Side-chain replacements in a nanobody against V-type ATP synthase subunit F

The target was V-type ATP synthase subunit F from a Desulfurococcaceae archaeon: MSRLPSKKDVVVIGDLSFINGFKLAGVRRFFEISEGENISELKKELGELLTKLYEDPSVGIIVIQYRFRDLIADKLQKMGREPLVVFVPSSKEASKIDVRDYYLRMIKSYLGVSIEV

The starting nanobody, numbered sequentially along its chain, was: EVQLLESGGGLVQPGGSLRLSCAASGRLSSKYAMGWFRQAPGKGREFVATINWKIRGLYYGDSVKGRFTISRDNSKNTAYLQMNSLRAEDTAVYYCAAFDNDGDGEMSESDVNYWGQGTQVTVSS

Here is the predicted structure of the unmutated complex.
Amino acid sequence: MSRLPSKKDVVVIGDLSFINGFKLAGVRRFFEISEGENISELKKELGELLTKLYEDPSVGIIVIQYRFRDLIADKLQKMGREPLVVFVPSSKEASKIDVRDYYLRMIKSYLGVSIEV
Amino acid sequence: EVQLLESGGGLVQPGGSLRLSCAASGRLSSKYAMGWFRQAPGKGREFVATINWKIRGLYYGDSVKGRFTISRDNSKNTAYLQMNSLRAEDTAVYYCAAFDNDGDGEMSESDVNYWGQGTQVTVSS
């Protein structure tokens, strides 16, 4: 089984419940979106954040809670292909638990918890 | 000038929990981040966690991820570190730190603009 390349961060963006679900997966970088935030200001702040994360060479994957997809979809279309951006529904948003578990297992593999040479 | 006051340290058994607080006084901009470093006897200061003030960016050192949670109360200019599942190797003086940047990654000691005086955490059976 091939090994992953040098370790890079996974960044998780979402509301508190969403990011807490990723703490057990070994993620160490999070951005919490507070409830009640002004949508226009949130869109601006998420855009600025994404710009910074795309410029950060230590970032490998950006996981974003699915319900915030429409706020930033236009900006993502104009950005490069790395880091990889993945939209994941929360357990409350998911129609099937298997989809969320699939993404959690993929992220755990990227973080190196299942690395072999 | 910013002053940082830590509290909440103490003696706890392995597997236990503690919550540290750091109250900031003085002028902090929306670009400042707050966080913790720790220093075990005879060692350098190790990055523990940081939270920025703008969007709540949360960063954890590898040795504490999954066990520690950083949070903040903007109305009190206070950051909190909830430490769960404590181990003997978590024994250290914990220093609150403030950074004049966005706090969007692991920070070194040289990034810190202001330090607290430290609070002792001891994990011992």
């Amino acid at each position: 089984m091939s090994r992953l390349p040098s370790k890079k961060d996974v960044v998780v963006i979402g509301d508190l419940s969403f990011i807490n679900g990723f703490k057990l997966a070994g993620v160490r970088r999070f951005f919490e979106i507070s409830e009640g935030e002004n949508i226009s200001e949130l869109k601006k702040e998420l855009g600025e954040l994404l710009t910074k994360l795309y410029e950060d060479p230590s970032v490998g994957i950006i996981v974003i809670q699915y319900r915030f997809r429409d706020l930033i979809a236009d900006k993502l279309q104009k950005m490069g292909r790395e880091p990889l951006v993945v939209f994941v529904p929360s357990s409350k948003e998911a129609s099937k638990i298997d989809v969320r578990d699939y993404y959690l297992r993929m992220i755990k593999s990227y973080l190196g918890v299942s690395i072999e040479v | 000038e910013v002053q940082l006051l830590e509290s909440g340290g103490g003696l706890v058994q392995p597997g236990g929990s503690l919550r540290l607080s750091c109250a900031a006084s003085g002028r902090l901009s929306s670009k400042y981040a707050m966080g913790w470093f720790r220093q075990a006897p005879g060692k350098g200061r190790e990055f523990v966690a940081t939270i920025n003030w703008k969007i709540r960016g949360l960063y954890y050192g590898d040795s504490v991820k999954g066990r520690f949670t950083i949070s903040r109360d903007n109305s009190k200019n206070t950051a909190y570190l909830q430490m769960n599942s404590l181990r003997a190797e978590d024994t250290a003086v914990y220093y609150c730190a403030a950074f004049d940047n966005d706090g969007d990654g692991e920070m070194s000691e040289s990034d810190v603009n202001y330090w607290g005086q430290g609070t002792q955490v001891t994990v011992s059976s």

All structures and binding effects were predicted by computation, and none was measured experimentally.

The first round changed the binder's I to W at position 55 and D to T at 104. I55, in CDR2, had rested against target F31, E45 and L49. D104, in CDR3, had formed a salt bridge with target K52 and a hydrogen bond from its backbone to R29. The pair was expected to enhance affinity, so this design became the parent, the basis for further replacements. W55 lay against target F31, L49 and K52, while T104 kept the backbone bond and traded the salt bridge for contact with F31. Better coverage of that ring may have helped.

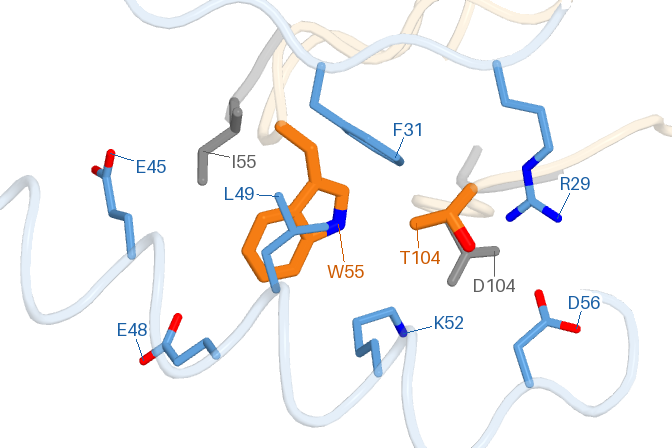
I to W at 55 and D to T at 104 near target R29, F31, L49 and K52, with old side chains gray, new ones orange and target residues blue. The close-ups each come from a single predicted structure, whose polar contacts are dashed; a bond that most other predictions lack is treated as absent in the text.

Next came T to F at 104 and S to L at 108. T104 had touched target R29 and F31, whereas S108 had no lasting contact. Predicted affinity rose, and both replacements were carried forward. F104 lost the backbone bond but covered target F31, L49 and K52, while W55 left L49. Since L108 stayed off the target, the added ring was the likelier cause.

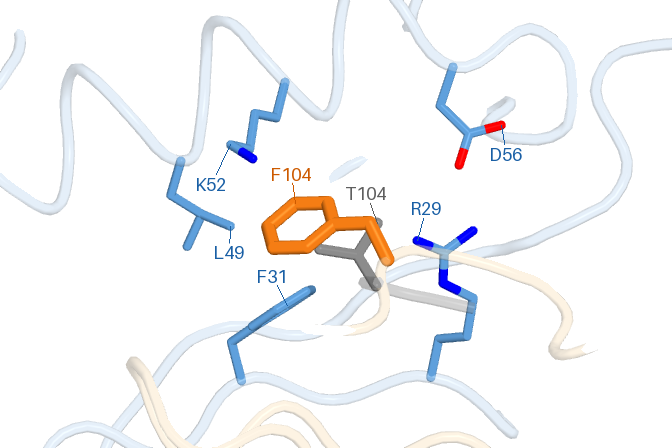
T to F at 104 beside target F31, L49 and K52.

Round three combined A to V at 33, a noncontacting CDR1 position, with F to T at 104, removing the ring from target F31, L49 and K52. This was expected to reduce affinity. T104 regained its backbone bond to target R29, and both it and W55 touched F31 and K52. Neither covered L49, a possible cost, though the effect of V33 was not separated out.

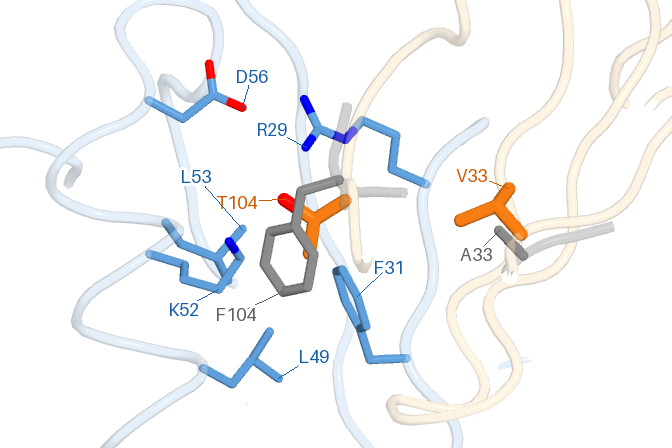
F to T at 104 and A to V at 33, with target R29, F31, L49 and K52.

The same parent then received L to M at 58, D to F at 100 and F to T at 104. L58 had met target F30 through both side chain and backbone, D100 had no stable partner, and F104 had covered the patch around target F31. Modelled affinity fell. M58 preserved leucine's contacts, F100 found none, T104 engaged target R29 and F31, and W55 gained L49 and K52. These contacts did not explain the decline.

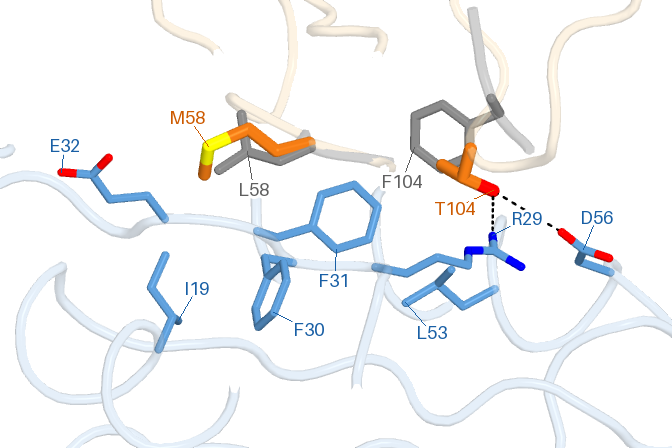
F to T at 104 and L to M at 58 near target R29, F30 and F31.

Round five tried W to F at 55, L to T at 58 and F to L at 104. In the parent, W55 only grazed target E32, L58 lay on F30, and F104 covered F31, L49 and K52. A reduction in affinity was expected. F55 and L104 both reached target F31 and K52, but T58 kept only its backbone bond to F30. Threonine may have been too short and polar to cover that ring.

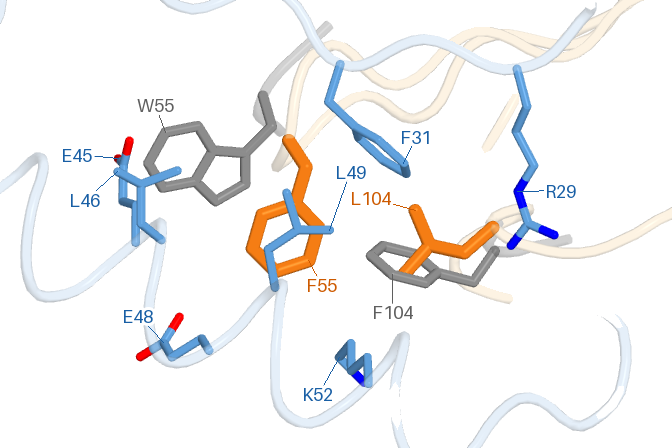
W to F at 55 and F to L at 104 among target F31, E48, L49 and K52.

Round six brought L to M at 58, G to N at 103 and F to T at 104. L58 and F104 had sat on target F30 and the F31 patch respectively, and G103 had no regular contact. The combination was expected to enhance affinity and became the parent. M58 reached target E32 as well as F30, N103 brushed K52, and T104 hydrogen-bonded to R29 while touching F31 and K52. W55 settled onto target F31, E48 and L49. Round four had shared two of these replacements, so the difference lay in gaining N103, keeping D100, or both, perhaps through loop shape.

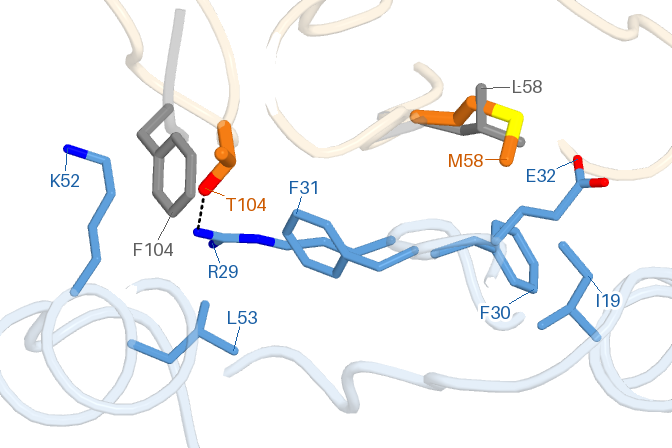
F to T at 104 and L to M at 58 with target R29, F30, F31, E32 and K52.

That design was given M to F at 58 and D to L at 102. M58 had spanned target F30 and E32, and D102 had paired with K52. Affinity was predicted to drop. F58 kept target F30 and exchanged E32 for I19, while L102 hardly reached K52. Losing the charge pair plausibly outweighed the new hydrophobic contact.

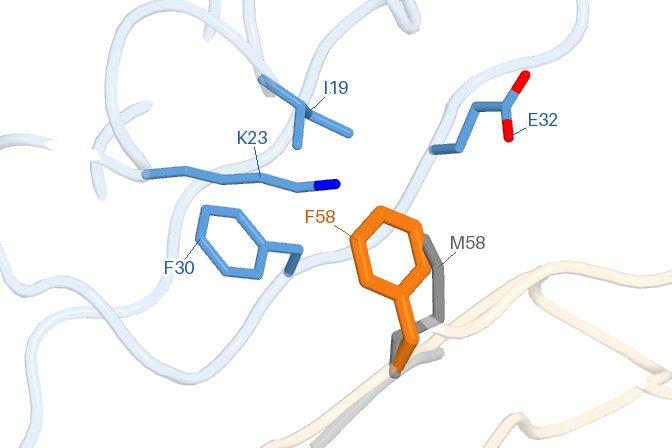
M to F at 58 near target I19, F30 and E32.

In round eight, D to Y at 102 accompanied G to L at 105. D102 had held the salt bridge to target K52, and G105 had skimmed R29. These were expected to reduce affinity sharply. Y102 had no persistent partner, L105 leaned on target D56, and T104 lost its hydrogen bond to R29. Beyond the missing charge, bulk in place of glycine may have distorted CDR3.

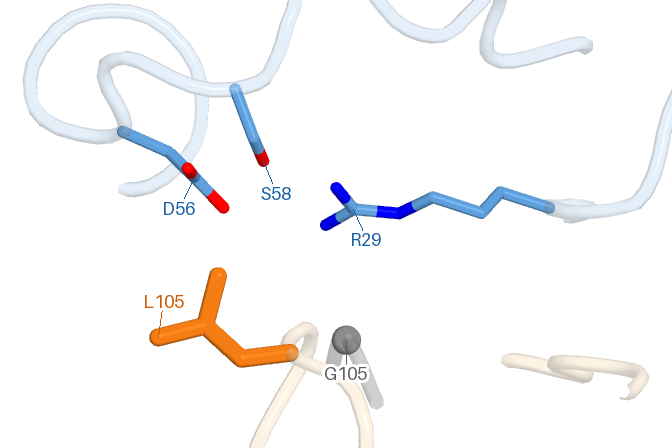
G to L at 105 beside target R29, D56 and S58.

Round nine made W to K at 55 and T to D at 104. W55 had contacted target F31, E45, E48, L49 and K52 and hydrogen-bonded to the E45 backbone, while T104 had engaged R29, F31 and K52. A large loss of affinity was predicted. D104 gained a salt bridge to target R29, but K55 only grazed F31 and E32, and binder K54 lost its bridge to E48. Lysine probably could not replace the broad indole surface against the target helix.

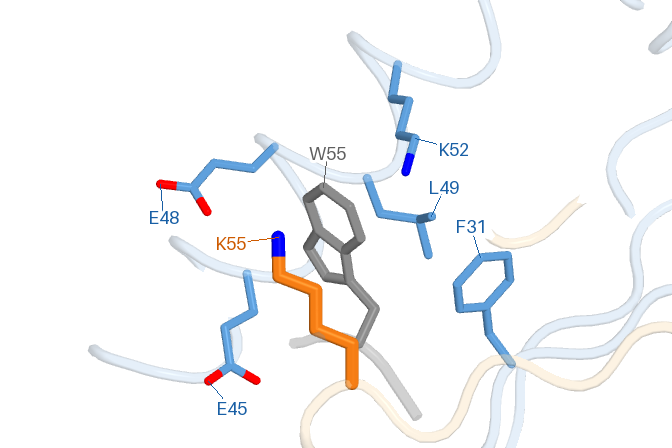
W to K at 55 facing target F31, E45, E48, L49 and K52.

The following round paired W to L at 55 with M to F at 58, replacing the residues on that helix and on target F30 and E32. This too was expected to reduce affinity greatly. L55 retained target F31, E45 and L49 but lacked E48, K52 and the hydrogen bond, while F58 again reached I19. Salt bridges gained elsewhere apparently did not compensate. Leucine may have been too small, although F58 could have shared the blame.

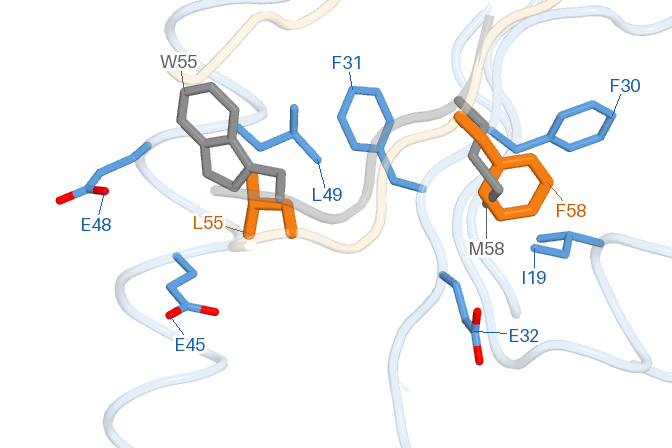
W to L at 55 and M to F at 58 with target I19, F30, F31, E45 and L49.

Round eleven introduced R to Y at 56 and D to F at 102. R56 had bonded backbone to backbone with target E32 and hydrogen-bonded to S34, and D102 had paired with K52. Computed affinity fell steeply. Y56 touched the same residues without the hydrogen bonds, F102 made no lasting contact, and W55 slipped off target K52. Aromatic bulk seemed a poor substitute for these polar links.

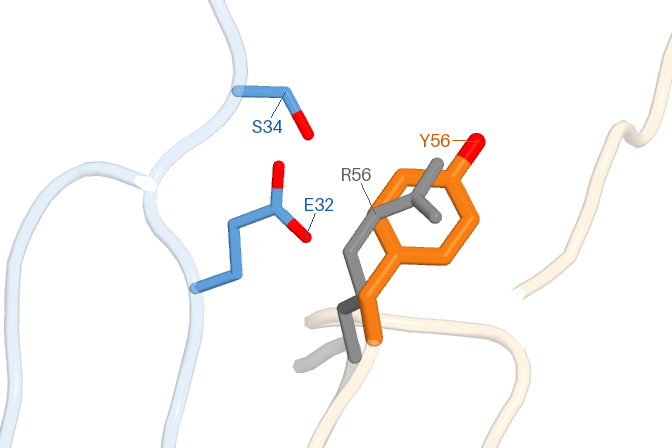
R to Y at 56 beside target E32 and S34.

Round twelve changed the binder's S to P at 29, K to R at 54 and F to E at 99. Only K54 had engaged the target, through a salt bridge to E48. Affinity was expected to stay about the same, and the parent was retained. R54 bridged both target E45 and E48, but an extra charge pair may have added little if exposed to water.

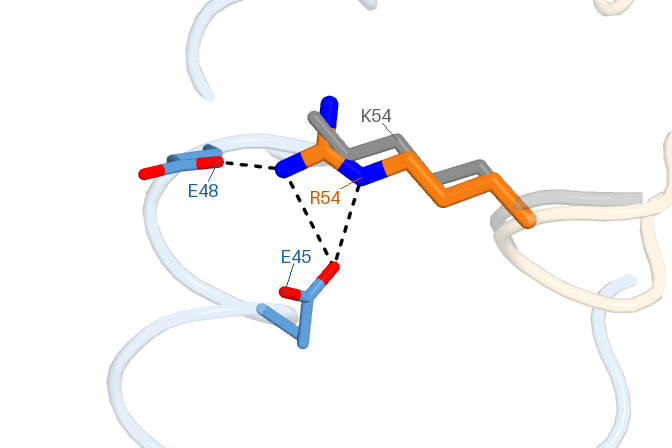
K to R at 54 with target E45 and E48.

Then came G to S at 57 and Y to R at 59. G57 had lightly touched target F30 and F31, while Y59 had lain against R28 and R29, hydrogen-bonding to R28. The pair was expected to reduce affinity substantially. S57 pressed on target F31, and W55 lost its hold on E45. R59 formed a salt bridge with target D9 but sat close to R28 and R29. Charge repulsion, crowding at 57, or both could have been responsible.

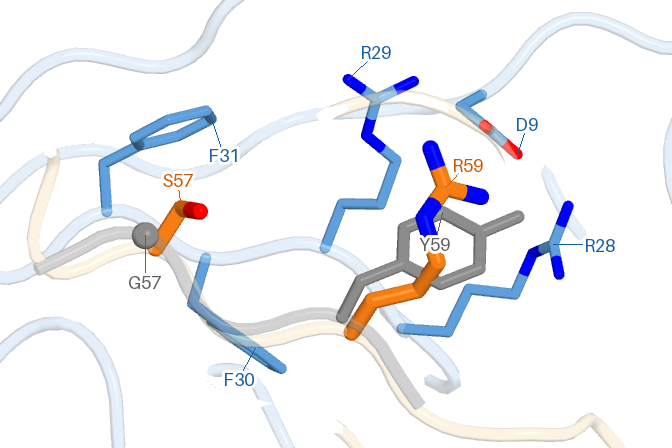
Y to R at 59 and G to S at 57 near target D9, R28, R29 and F31.

Round fourteen swapped neighbors, with D to N at 102 and N to D at 103. D102 had paired with target K52, which N103 only brushed. Lower affinity was predicted. N102 scarcely met the lysine and D103 found no partner, suggesting that the acid needed to sit specifically at 102.

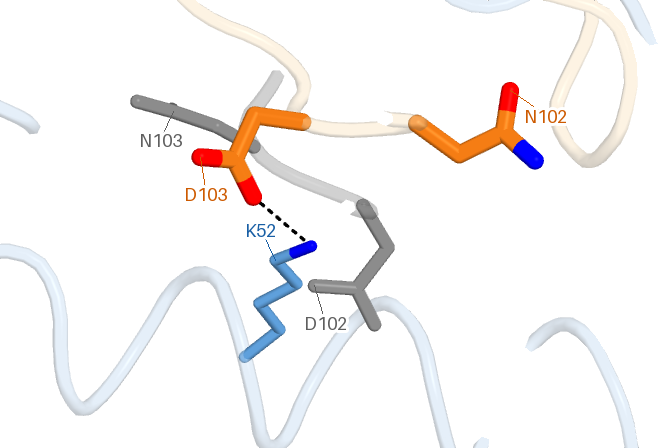
D to N at 102 and N to D at 103 beside target K52.

Round fifteen combined K to R at 54, D to F at 100 and N to S at 101. K54 had bridged to target E48, and the other two had no stable contacts. Expected affinity was essentially unchanged, so the parent stayed. R54 again reached target E45 and E48, while F100 and S101 remained off the interface, probably explaining their tolerance.

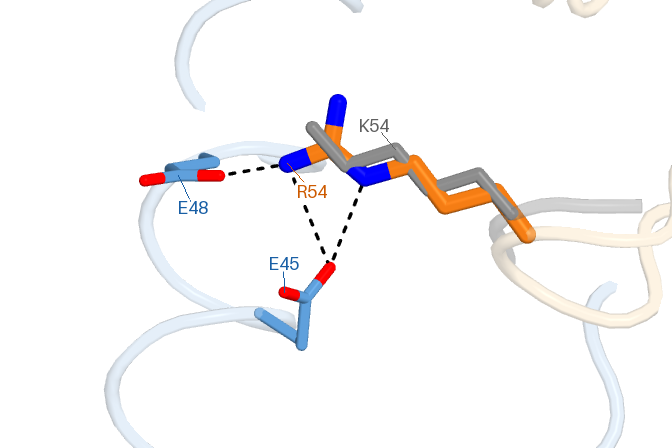
K to R at 54 facing target E45 and E48.

The best design overall came from round six and differed from the start by W55, M58, N103, T104 and L108. Its predicted affinity was far higher than the starting nanobody's, with moderate confidence in the modelled interface. Its sequence was: EVQLLESGGGLVQPGGSLRLSCAASGRLSSKYAMGWFRQAPGKGREFVATINWKWRGMYYGDSVKGRFTISRDNSKNTAYLQMNSLRAEDTAVYYCAAFDNDNTGEMLESDVNYWGQGTQVTVSS

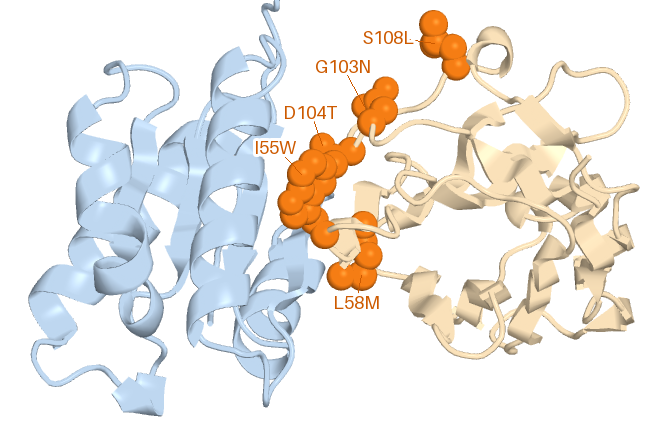
The final complex, with the target pale blue, the binder pale orange and side chains that differ from the start as orange spheres.

Overall, the predictions favored a binder whose backbone at 56, 58 and 60 paired with target E32, F30 and R28. They preferred a broad tryptophan at 55 against target F31 and the adjacent helix, a flexible hydrophobic side chain at 58 over F30, and an acid at 102 for K52. Around these, the favored design kept a base at 54 for target E48, arginine at 56, tyrosines at 59 and 60 against target R28, and framework D62 and K65 near that same arginine. Position 104 depended on context, with threonine beating phenylalanine only alongside M58 and N103.

The predictions disfavored designs that shrank 55, removed the charge at 102, put aromatics at 56 or 58, placed a positive charge at 59, or replaced the glycines at 57 and 105. Each of those replacements came with others, so their individual costs remained inferences.